# Shaping a minibinder against DinB

The target is the damage-inducible protein DinB from Alicyclobacillus, or possibly one domain of it. The site is a largely helical surface with flanking loops, where a cluster of histidines lies beside a patch of aromatic and other hydrophobic side chains.

Target sequence: MSNLSSQLMMHRAVLQDILSRVPEDQVDMKPWPNALSLSDLAVHMVTSADWFAESVKNGQFGRPEKVEVSSMSDLRRVVDEYTEKTKATLDSLSDEQVEGMVEAKHIFGMDAPGKVWLGSMRDHEIHHKGQMFVYARMAGVEEMPFFIQRDI

The starting design is a 91-residue minibinder: GDLDYLISKEDIEFELKDGTKVTLHVDIDDVEYEDDKNIDIAAAVGAIDDDGKDYFVMLFQNKDDPNKYVAIIEVEEDEDVYFVRVDITVN

Computed backbone of the complex, before any changes:
């Protein structure tokens, strides 16, 4: 359990570092017309992880929270708050919550064990982290952090 | 991890909320499946459509019929995010 929390946080720390490098005027930057904005992508990453983690804790899928941000400072604060929340949620999971079935038919049309959803949560973070490197480059960031941070 | 399972390449076809048809080209060689006590095989993959737009896909194998899969596709469109379910039979 703490291993999954540590694995997620090694990727999440990269998101936090990327966001620290993004210029303040790039909060709403879109790489193309119909893309998520930079802030919407970061919000999606943290609210999705929270959504999956909380759903596994509860044994059934709820709904993701909707969060709006209007500045890079606000975005970084929201990301930091969700990071602490998700870490605490993941660290609290029992073996029964992880190995047990989680009700998700009302959302995805199927149920699956908690560990399946948690694996998807980690993979989703990694997938969007890759996109965020591209966003940051397009937002004018020249020096990128390493793709994973192990000392957190 | 220890089990590599080669699945035939499969195009995934679905519709966006506005009726636009999308084809995803899944690269099965890049799929890594869970190796645990669970009889369901699950993986998460990235996929692209013909325009180069990428998607996050959760892929689940049916425990009673290994030729059948469910794909749950995350769609990011017009500042919205939603999921589409596609049932797949591999022949």
């Amino acid at each position: 359990m703490s291993n999954l929390s540590s694995q997620l946080m090694m990727h999440r720390a990269v998101l936090q570092d990327i966001l620290s490098r993004v210029p303040e005027d790039q909060v709403d930057m879109k790489p193309w017309p119909n893309a998520l904005s930079l802030s919407d992508l970061a919000v999606h990453m943290v609210t999705s992880a929270d959504w999956f983690a909380e759903s596994v804790k509860n044994g059934q899928f709820g709904r993701p929270e909707k969060v709006e941000v209007s500045s890079m400072s606000d975005l970084r604060r929201v990301v930091d708050e969700y990071t602490e929340k998700t870490k605490a949620t993941l660290d609290s999971l029992s073996d029964e919550q992880v190995e047990g079935m989680v009700e998700a038919k009302h959302i995805f049309g199927m149920d699956a064990p908690g560990k399946v959803w948690l694996g998807s949560m980690r993979d989703h973070e990694i997938h969007h982290k890759g996109q965020m490197f591209v966003y940051a480059r397009m937002a004018g960031v020249e020096e990128m952090p390493f793709f994973i941070q192990r000392d957190i | 991890g220890d089990l590599d399972y080669l699945i035939s390449k499969e195009d995934i076809e679905f519709e966006l909320k506005d009726g636009t048809k999308v084809t995803l080209h899944v690269d099965i060689d890049d799929v890594e499946y869970e190796d645990d006590k669970n009889i369901d095989i699950a993986a998460a993959v990235g996929a692209i459509d013909d325009d180069g737009k990428d998607y996050f896909v959760m892929l689940f194998q049916n425990k009673d019929d290994p030729n059948k899969y469910v794909a749950i596709i995350e769609v990011e469109e017009d500042e919205d995010v939603y999921f589409v379910r596609v049932d797949i039979t591999v022949n």

All structures here are computed models of target and binder together, and every binding outcome is a prediction drawn from them, not a measurement.

The binder meets DinB mainly with its strands. Binder E74 hydrogen-bonds to target H44, H124 and H128, while binder F56 lies against target D123, H124 and H127. Binder M58, F60, I72 and F83 cover the hydrophobic patch, which includes target W51, F52, F108, M110 and W117. Each variant is made from, and compared with, the best design so far, called the working design.

## The central strands and their neighboring loops

The first variant, E77Q, leaves predicted binding about the same. This residue on binder strand 6 only grazes target N34, as either an acid or an amide, so its charge seems to matter little. The starting sequence remains the working design.

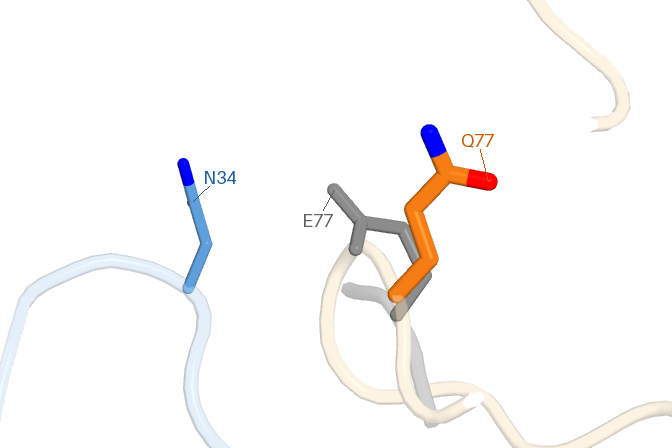
E77Q is shown beside target N34, with the old side chain in gray, the new one in orange and the target in blue. These views use one predicted model apiece and draw its polar contacts as dashes; the description keeps to bonds found in a majority of the models.

Changing F56S and M58F together on strand 5 ranks far worse, and both are dropped. Binder F56 had covered target D123, H124 and H127, while M58 nestled among target F52, F108, W117 and S120. The variant cannot be placed reliably on DinB. Serine gives up a broad ring surface and phenylalanine replaces a flexible chain with a rigid one, so either could be responsible.

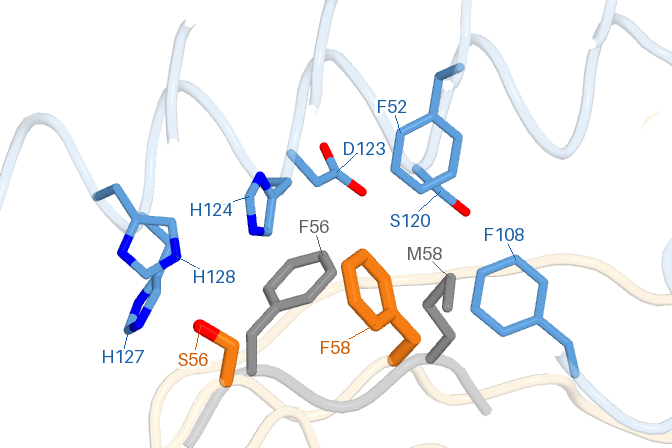
M58F and F56S appear with target F52, F108, S120, D123, H124, H127 and H128.

I41S, in a binder loop, is predicted to boost binding and enters the working design. Neither side chain keeps a steady contact with DinB. Nearby, however, binder I39 now meets target P113 and binder A42 meets target V116, while binder V70 leaves target M110. The benefit looks indirect: a small polar residue may let the loop settle differently.

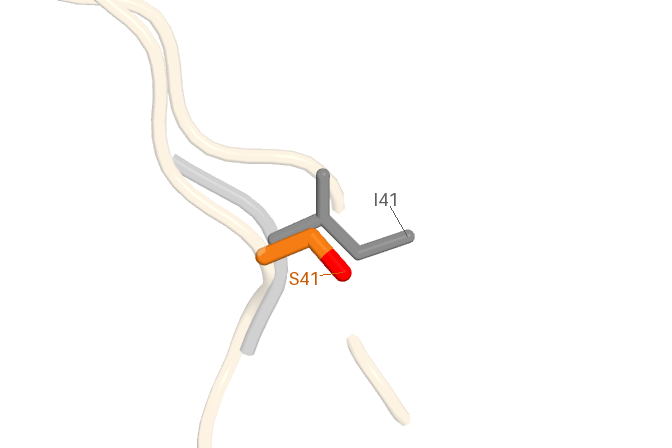
I41S is shown with no target residue near enough to draw.

The combination of I39L, F60Y and E74K brings a large predicted loss and is discarded. Previously, binder I39 touched target P113, F60 rested on target M110 and W117, and E74 bonded to the histidine cluster. Now no dependable arrangement emerges. E74K is a plausible culprit because lysine cannot accept hydrogen bonds as a carboxylate does, but this variant does not isolate it.

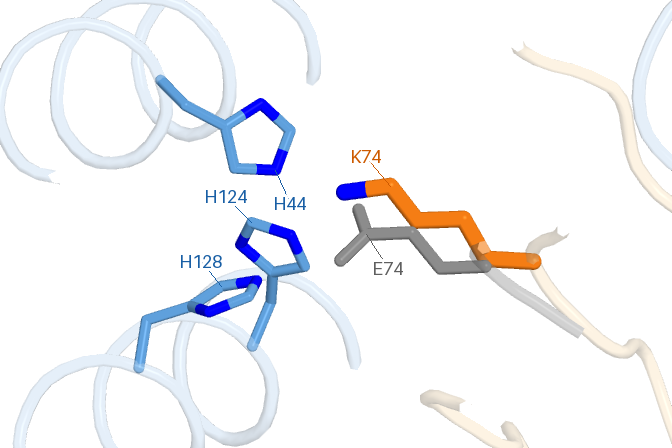
E74K is seen with target H44, H124 and H128.

With E76Y on strand 6 and D80K on strand 7, predicted binding is weaker, so neither is kept. The tyrosine leans on target L36 just as the glutamate did, and the lysine loses the aspartate's faint touch on that leucine. Both changes remove negative charge, but the contacts offer no clear explanation.

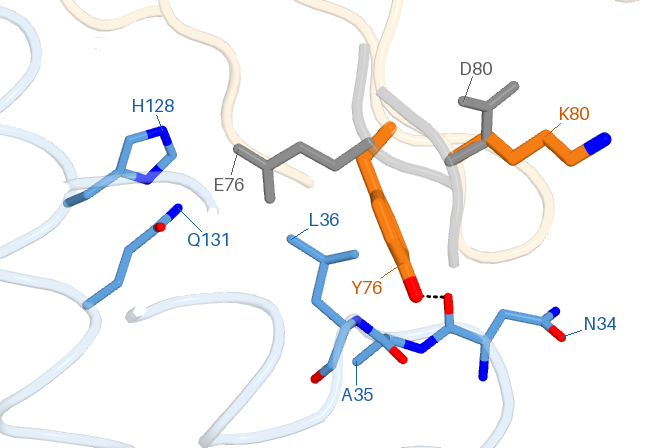
E76Y and D80K are drawn with target N34, A35, L36, H128 and Q131.

## The hydrophobic patch and its rim

R85M ranks about level with the working design, which keeps its arginine. From strand 7, the arginine donates hydrogen bonds to the backbone of target F108 and G109, whereas methionine lies against F108. A nonpolar contact apparently makes up for the polar ones.

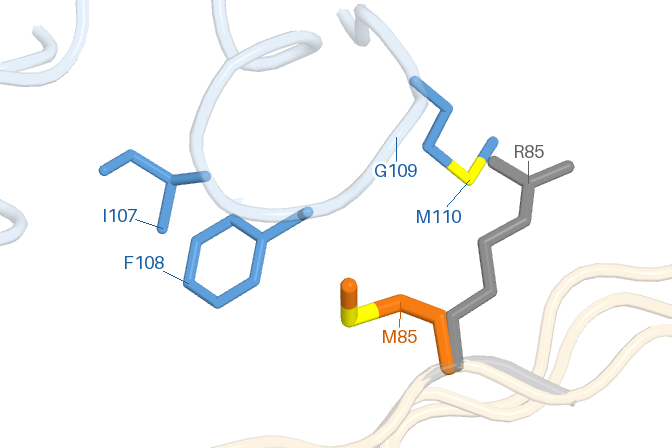
R85M appears alongside target I107, F108, G109 and M110.

On strand 4, A44Y makes little difference to predicted binding and is not adopted. Alanine touches target D123. Tyrosine keeps that contact, reaches target G119 and S120, and hydrogen-bonds to the backbone of target V116. Elsewhere, binder E76 gains target H128, but binder A42 loses target V116 and binder M58 loses target F52. The gains and losses may cancel, which is a reason to look beyond the changed residue.

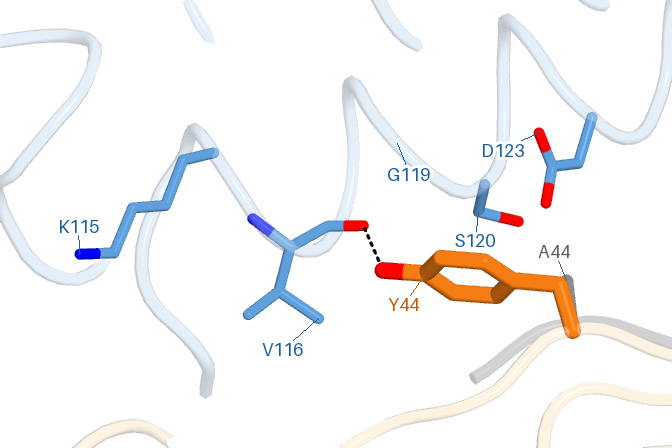
A44Y is shown with target K115, V116, G119, S120 and D123.

Together, I39M, V81E and R85D are expected to hurt badly, and the working design stays as it is. The old residues touched target P113, target L36 and H44, and the backbone of target F108 and G109, respectively. The variant's position on DinB is uncertain. Glutamate may be costly to bury where valine sat, and aspartate cannot replace arginine as a hydrogen-bond donor, though the blame cannot be divided.

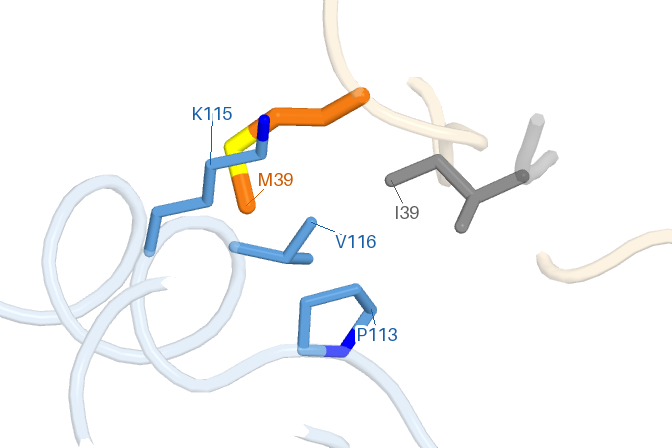
I39M is shown near target P113, K115 and V116, with the variant laid onto the earlier design's pose.

M58Y is predicted to diminish binding sharply, so methionine stays. Tyrosine retains target F52 and S120 but loses F108 and W117. Binder R85 also loses its bond to the F108 backbone, while binder I39 picks up target A112. This recess probably suits a bendable, nonpolar chain better than a rigid ring, a reading that also fits the earlier variant containing M58F.

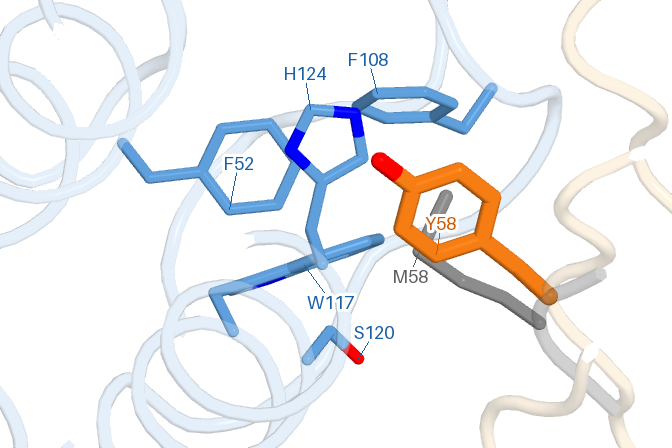
M58Y appears among target F52, F108, W117, S120 and H124.

## The helix face from target V116 to D123

V26P, E32H and E34Y yield a predicted gain, and all are carried forward. None of the old residues held a steady contact, nor does the proline on strand 2. Binder H32 on strand 3 now touches and hydrogen-bonds to target D123. Binder Y34, in a loop, lies across target V116, G119 and S120 and bonds to S120.

Binder V70 and E79 also gain contact with target M110 and N34, respectively, while binder D54 loses its bond to target Q131 and M58 leaves target F52 and W117. Replacing acids near the acidic D123 with residues that engage the helix plausibly helps, but no single change can claim the credit.

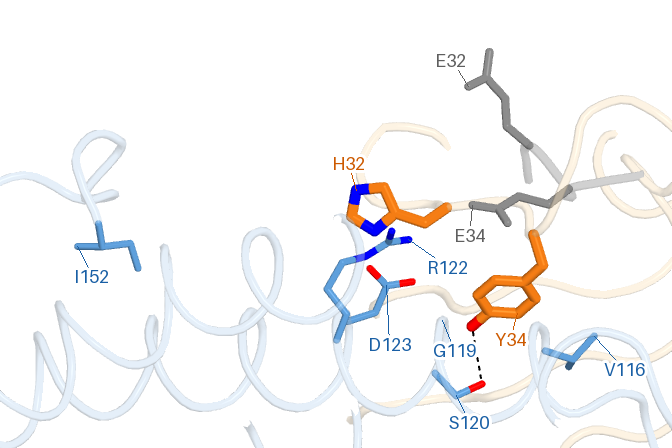
E34Y and E32H are drawn with target V116, G119, S120, R122, D123 and I152.

Pairing Y34Q with E77D ranks better, and this becomes the working design. Binder Q34 keeps target V116 and G119 but hydrogen-bonds to D123 instead of S120. Binder H32 gives up its bond to D123, A44 eases away from it, and M58 regains target F52. Binder D77 merely brushes target N34, as E77 did. The contacts point toward glutamine, whose amide can donate to a carboxylate, although E77D may contribute.

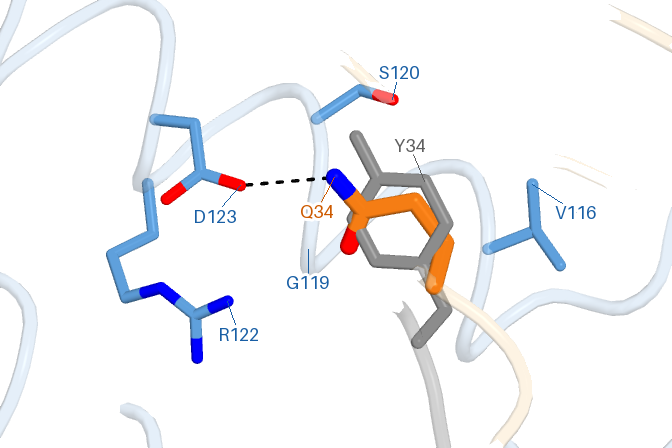
Y34Q is seen with target V116, G119, S120, R122 and D123.

Predicted binding is far weaker with H32P and A42G, which are set aside. Binder H32 had rested on target D123 and A42 on target V116, and neither replacement holds on. The binder shifts and its Q34 leaves the helix, although binder A44, F60 and E76 gain contacts with target D123, V116 and H128, respectively. Proline lacks a backbone NH and glycine is very flexible, so either may unsettle its strand.

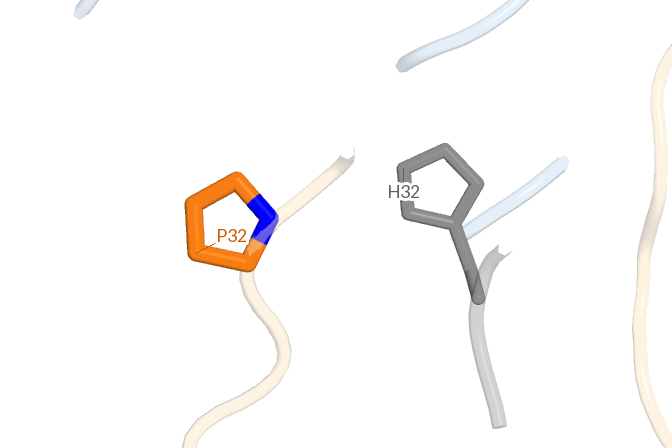
H32P is shown with the old binder laid onto the new pose and no target residue close enough to draw.

The variant carrying Q34K and F83H ranks worse and is not retained. Lysine loses glutamine's contacts with target V116, G119 and D123, despite having a charge opposite to the aspartate's. On strand 7, histidine still meets target W51 and F108, though its more polar ring may suit them less. Binder D35 also loses a salt bridge to target K115, and E76 a bond to target Q131. Renewed contacts from binder A44 and M58 apparently do not compensate.

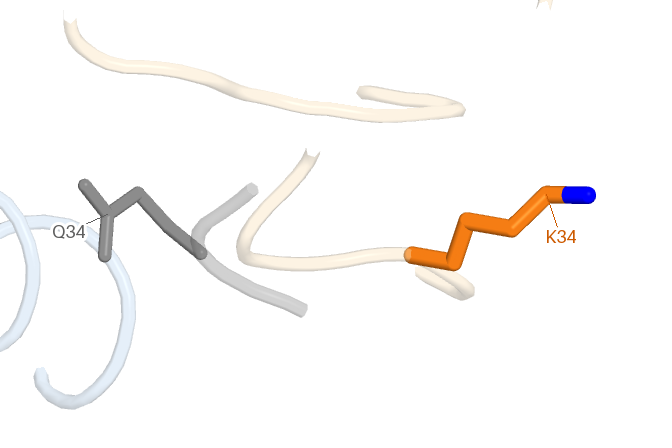
Q34K is shown with the old binder placed on the new pose and no target residue within drawing range.

## Across the interface, from the target loops to the histidines

F60L, D78H and E79N together produce a predicted loss and are left behind. Leucine still touches target M110 and W117, with a smaller side chain. Binder loop positions 78 and 79 keep their backbone hydrogen bonds to target N34, and H78 now leans on it too. Binder N79, however, loses the glutamate's salt bridge to target K30 and its packing against K30 and N34. The missing charge pair, the smaller hydrophobic surface or both could explain the result.

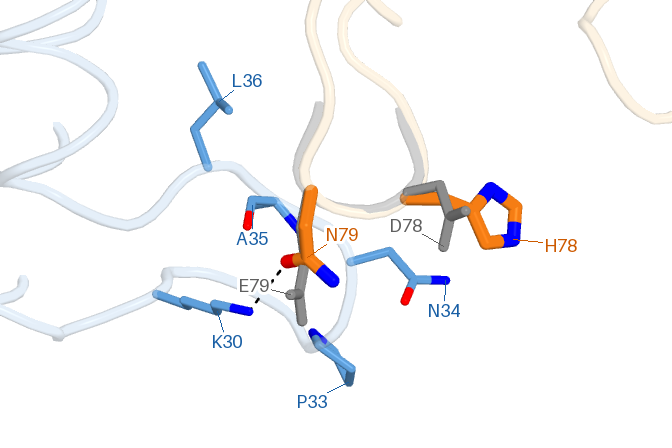
E79N and D78H appear beside target K30, P33, N34, A35 and L36.

Q34E is expected to hurt binding, so glutamine remains. Glutamate keeps target V116 but loses G119 and the hydrogen bond to D123. Farther off, binder E76 and E79 lose bonds to target Q131 and N34, while binder A44 and M58 regain target D123 and W117. Because the two side chains are nearly the same size, chemistry is the likely cause: an acid that may repel D123 replaces an amide that donates to it.

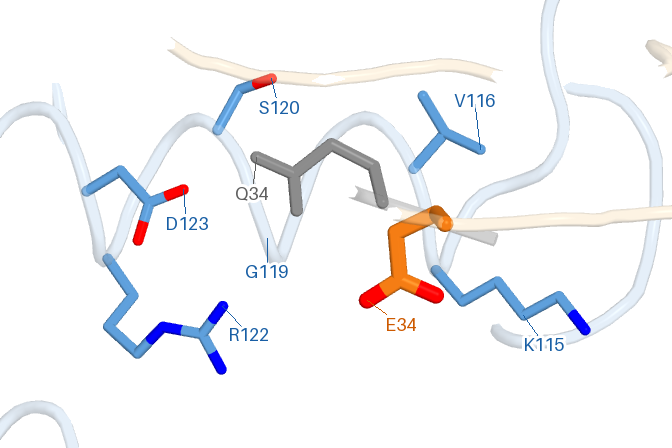
Q34E is drawn with target K115, V116, G119, S120, R122 and D123.

E74D with D77N, both on strand 6, ranks far worse and is rejected. Binder D74 still hydrogen-bonds to target H44, H124 and H128, and position 77 still skims target N34. Binder H32 and A44 even add interactions with target D123. The contacts do not explain the loss. The shorter aspartate may reach the histidines only with strain, but a role for D77N cannot be excluded.

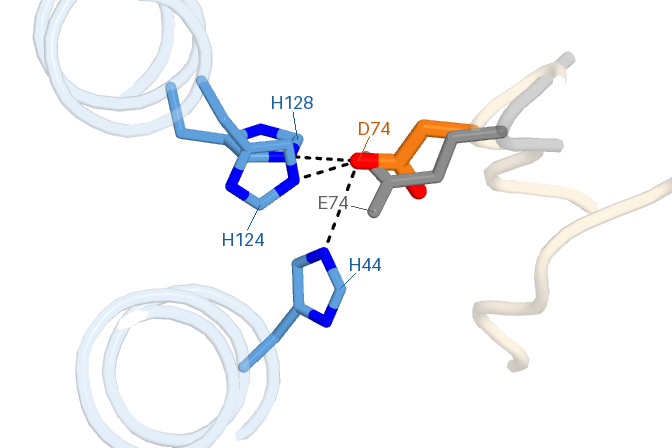
E74D is shown with target H44, H124 and H128.

A44G is predicted to diminish binding greatly, and alanine is kept. Alanine only just reaches target D123, whereas glycine bonds to it through the backbone, and binder F60 gains target V116. Yet binder Q34 loses its bond to D123, D35 its salt bridge to target K115, and A42 its contact with V116. Since tyrosine is tolerated here in an earlier design, the likeliest inference is that glycine loosens strand 4 and disturbs its neighbors.

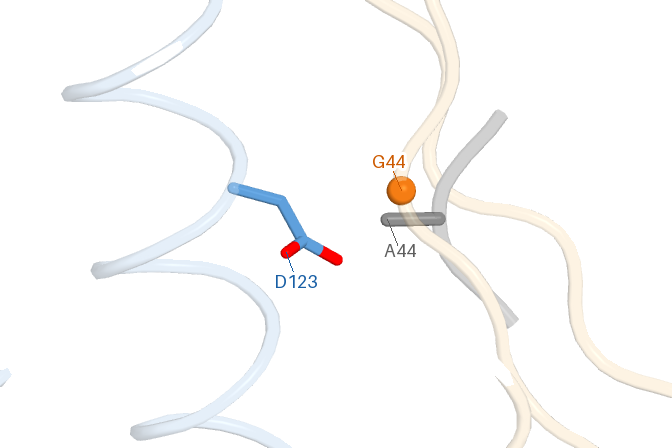
A44G appears next to target D123.

## The whole interface

The best design overall carries V26P, E32H, E34Q, I41S and E77D relative to the start. It ranks far better than the starting design, and its interface is modeled with confidence.

Final sequence: GDLDYLISKEDIEFELKDGTKVTLHPDIDDVHYQDDKNIDSAAAVGAIDDDGKDYFVMLFQNKDDPNKYVAIIEVEDDEDVYFVRVDITVN

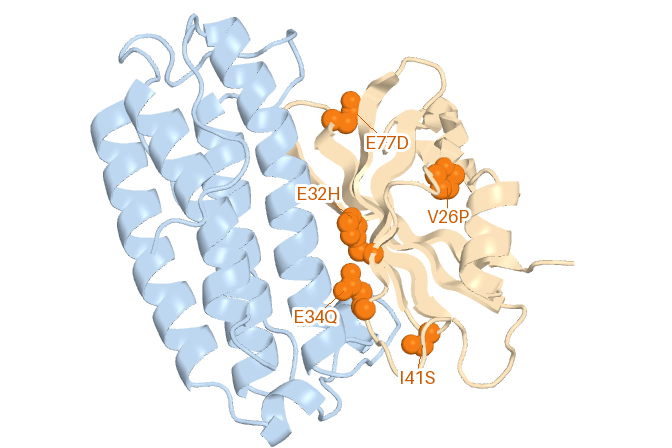
The final complex is shown with the target in pale blue, the binder in pale orange and the side chains that differ from the start as orange spheres.

At the center, the predictions favor keeping glutamate at binder position 74 against target H44, H124 and H128, phenylalanine at 56 along the helix, and flexible methionine at 58 between target F52, F108 and S120. Binder F60, V70, I72, V81 and F83 supply the surrounding nonpolar surface. Of these preferences, only M58 is supported by a change made alone.

At the rim, they favor a neutral hydrogen-bond donor such as glutamine at binder position 34, facing target D123, with binder H32 and A42 resting on the same helix. The acidic binder residues D35 and E79 pair with target K115 and K30, and binder D54 and E76 bond to target Q131. Serine is preferred to isoleucine at binder position 41, even without a direct contact.

The predictions argue against tyrosine at binder position 58, glutamate at 34 and glycine at 44. With less certainty, because the changes come in groups, they also discourage shortening E74 or reversing its charge, making the hydrophobic contact residues polar, and putting proline or glycine at strand positions that touch the target.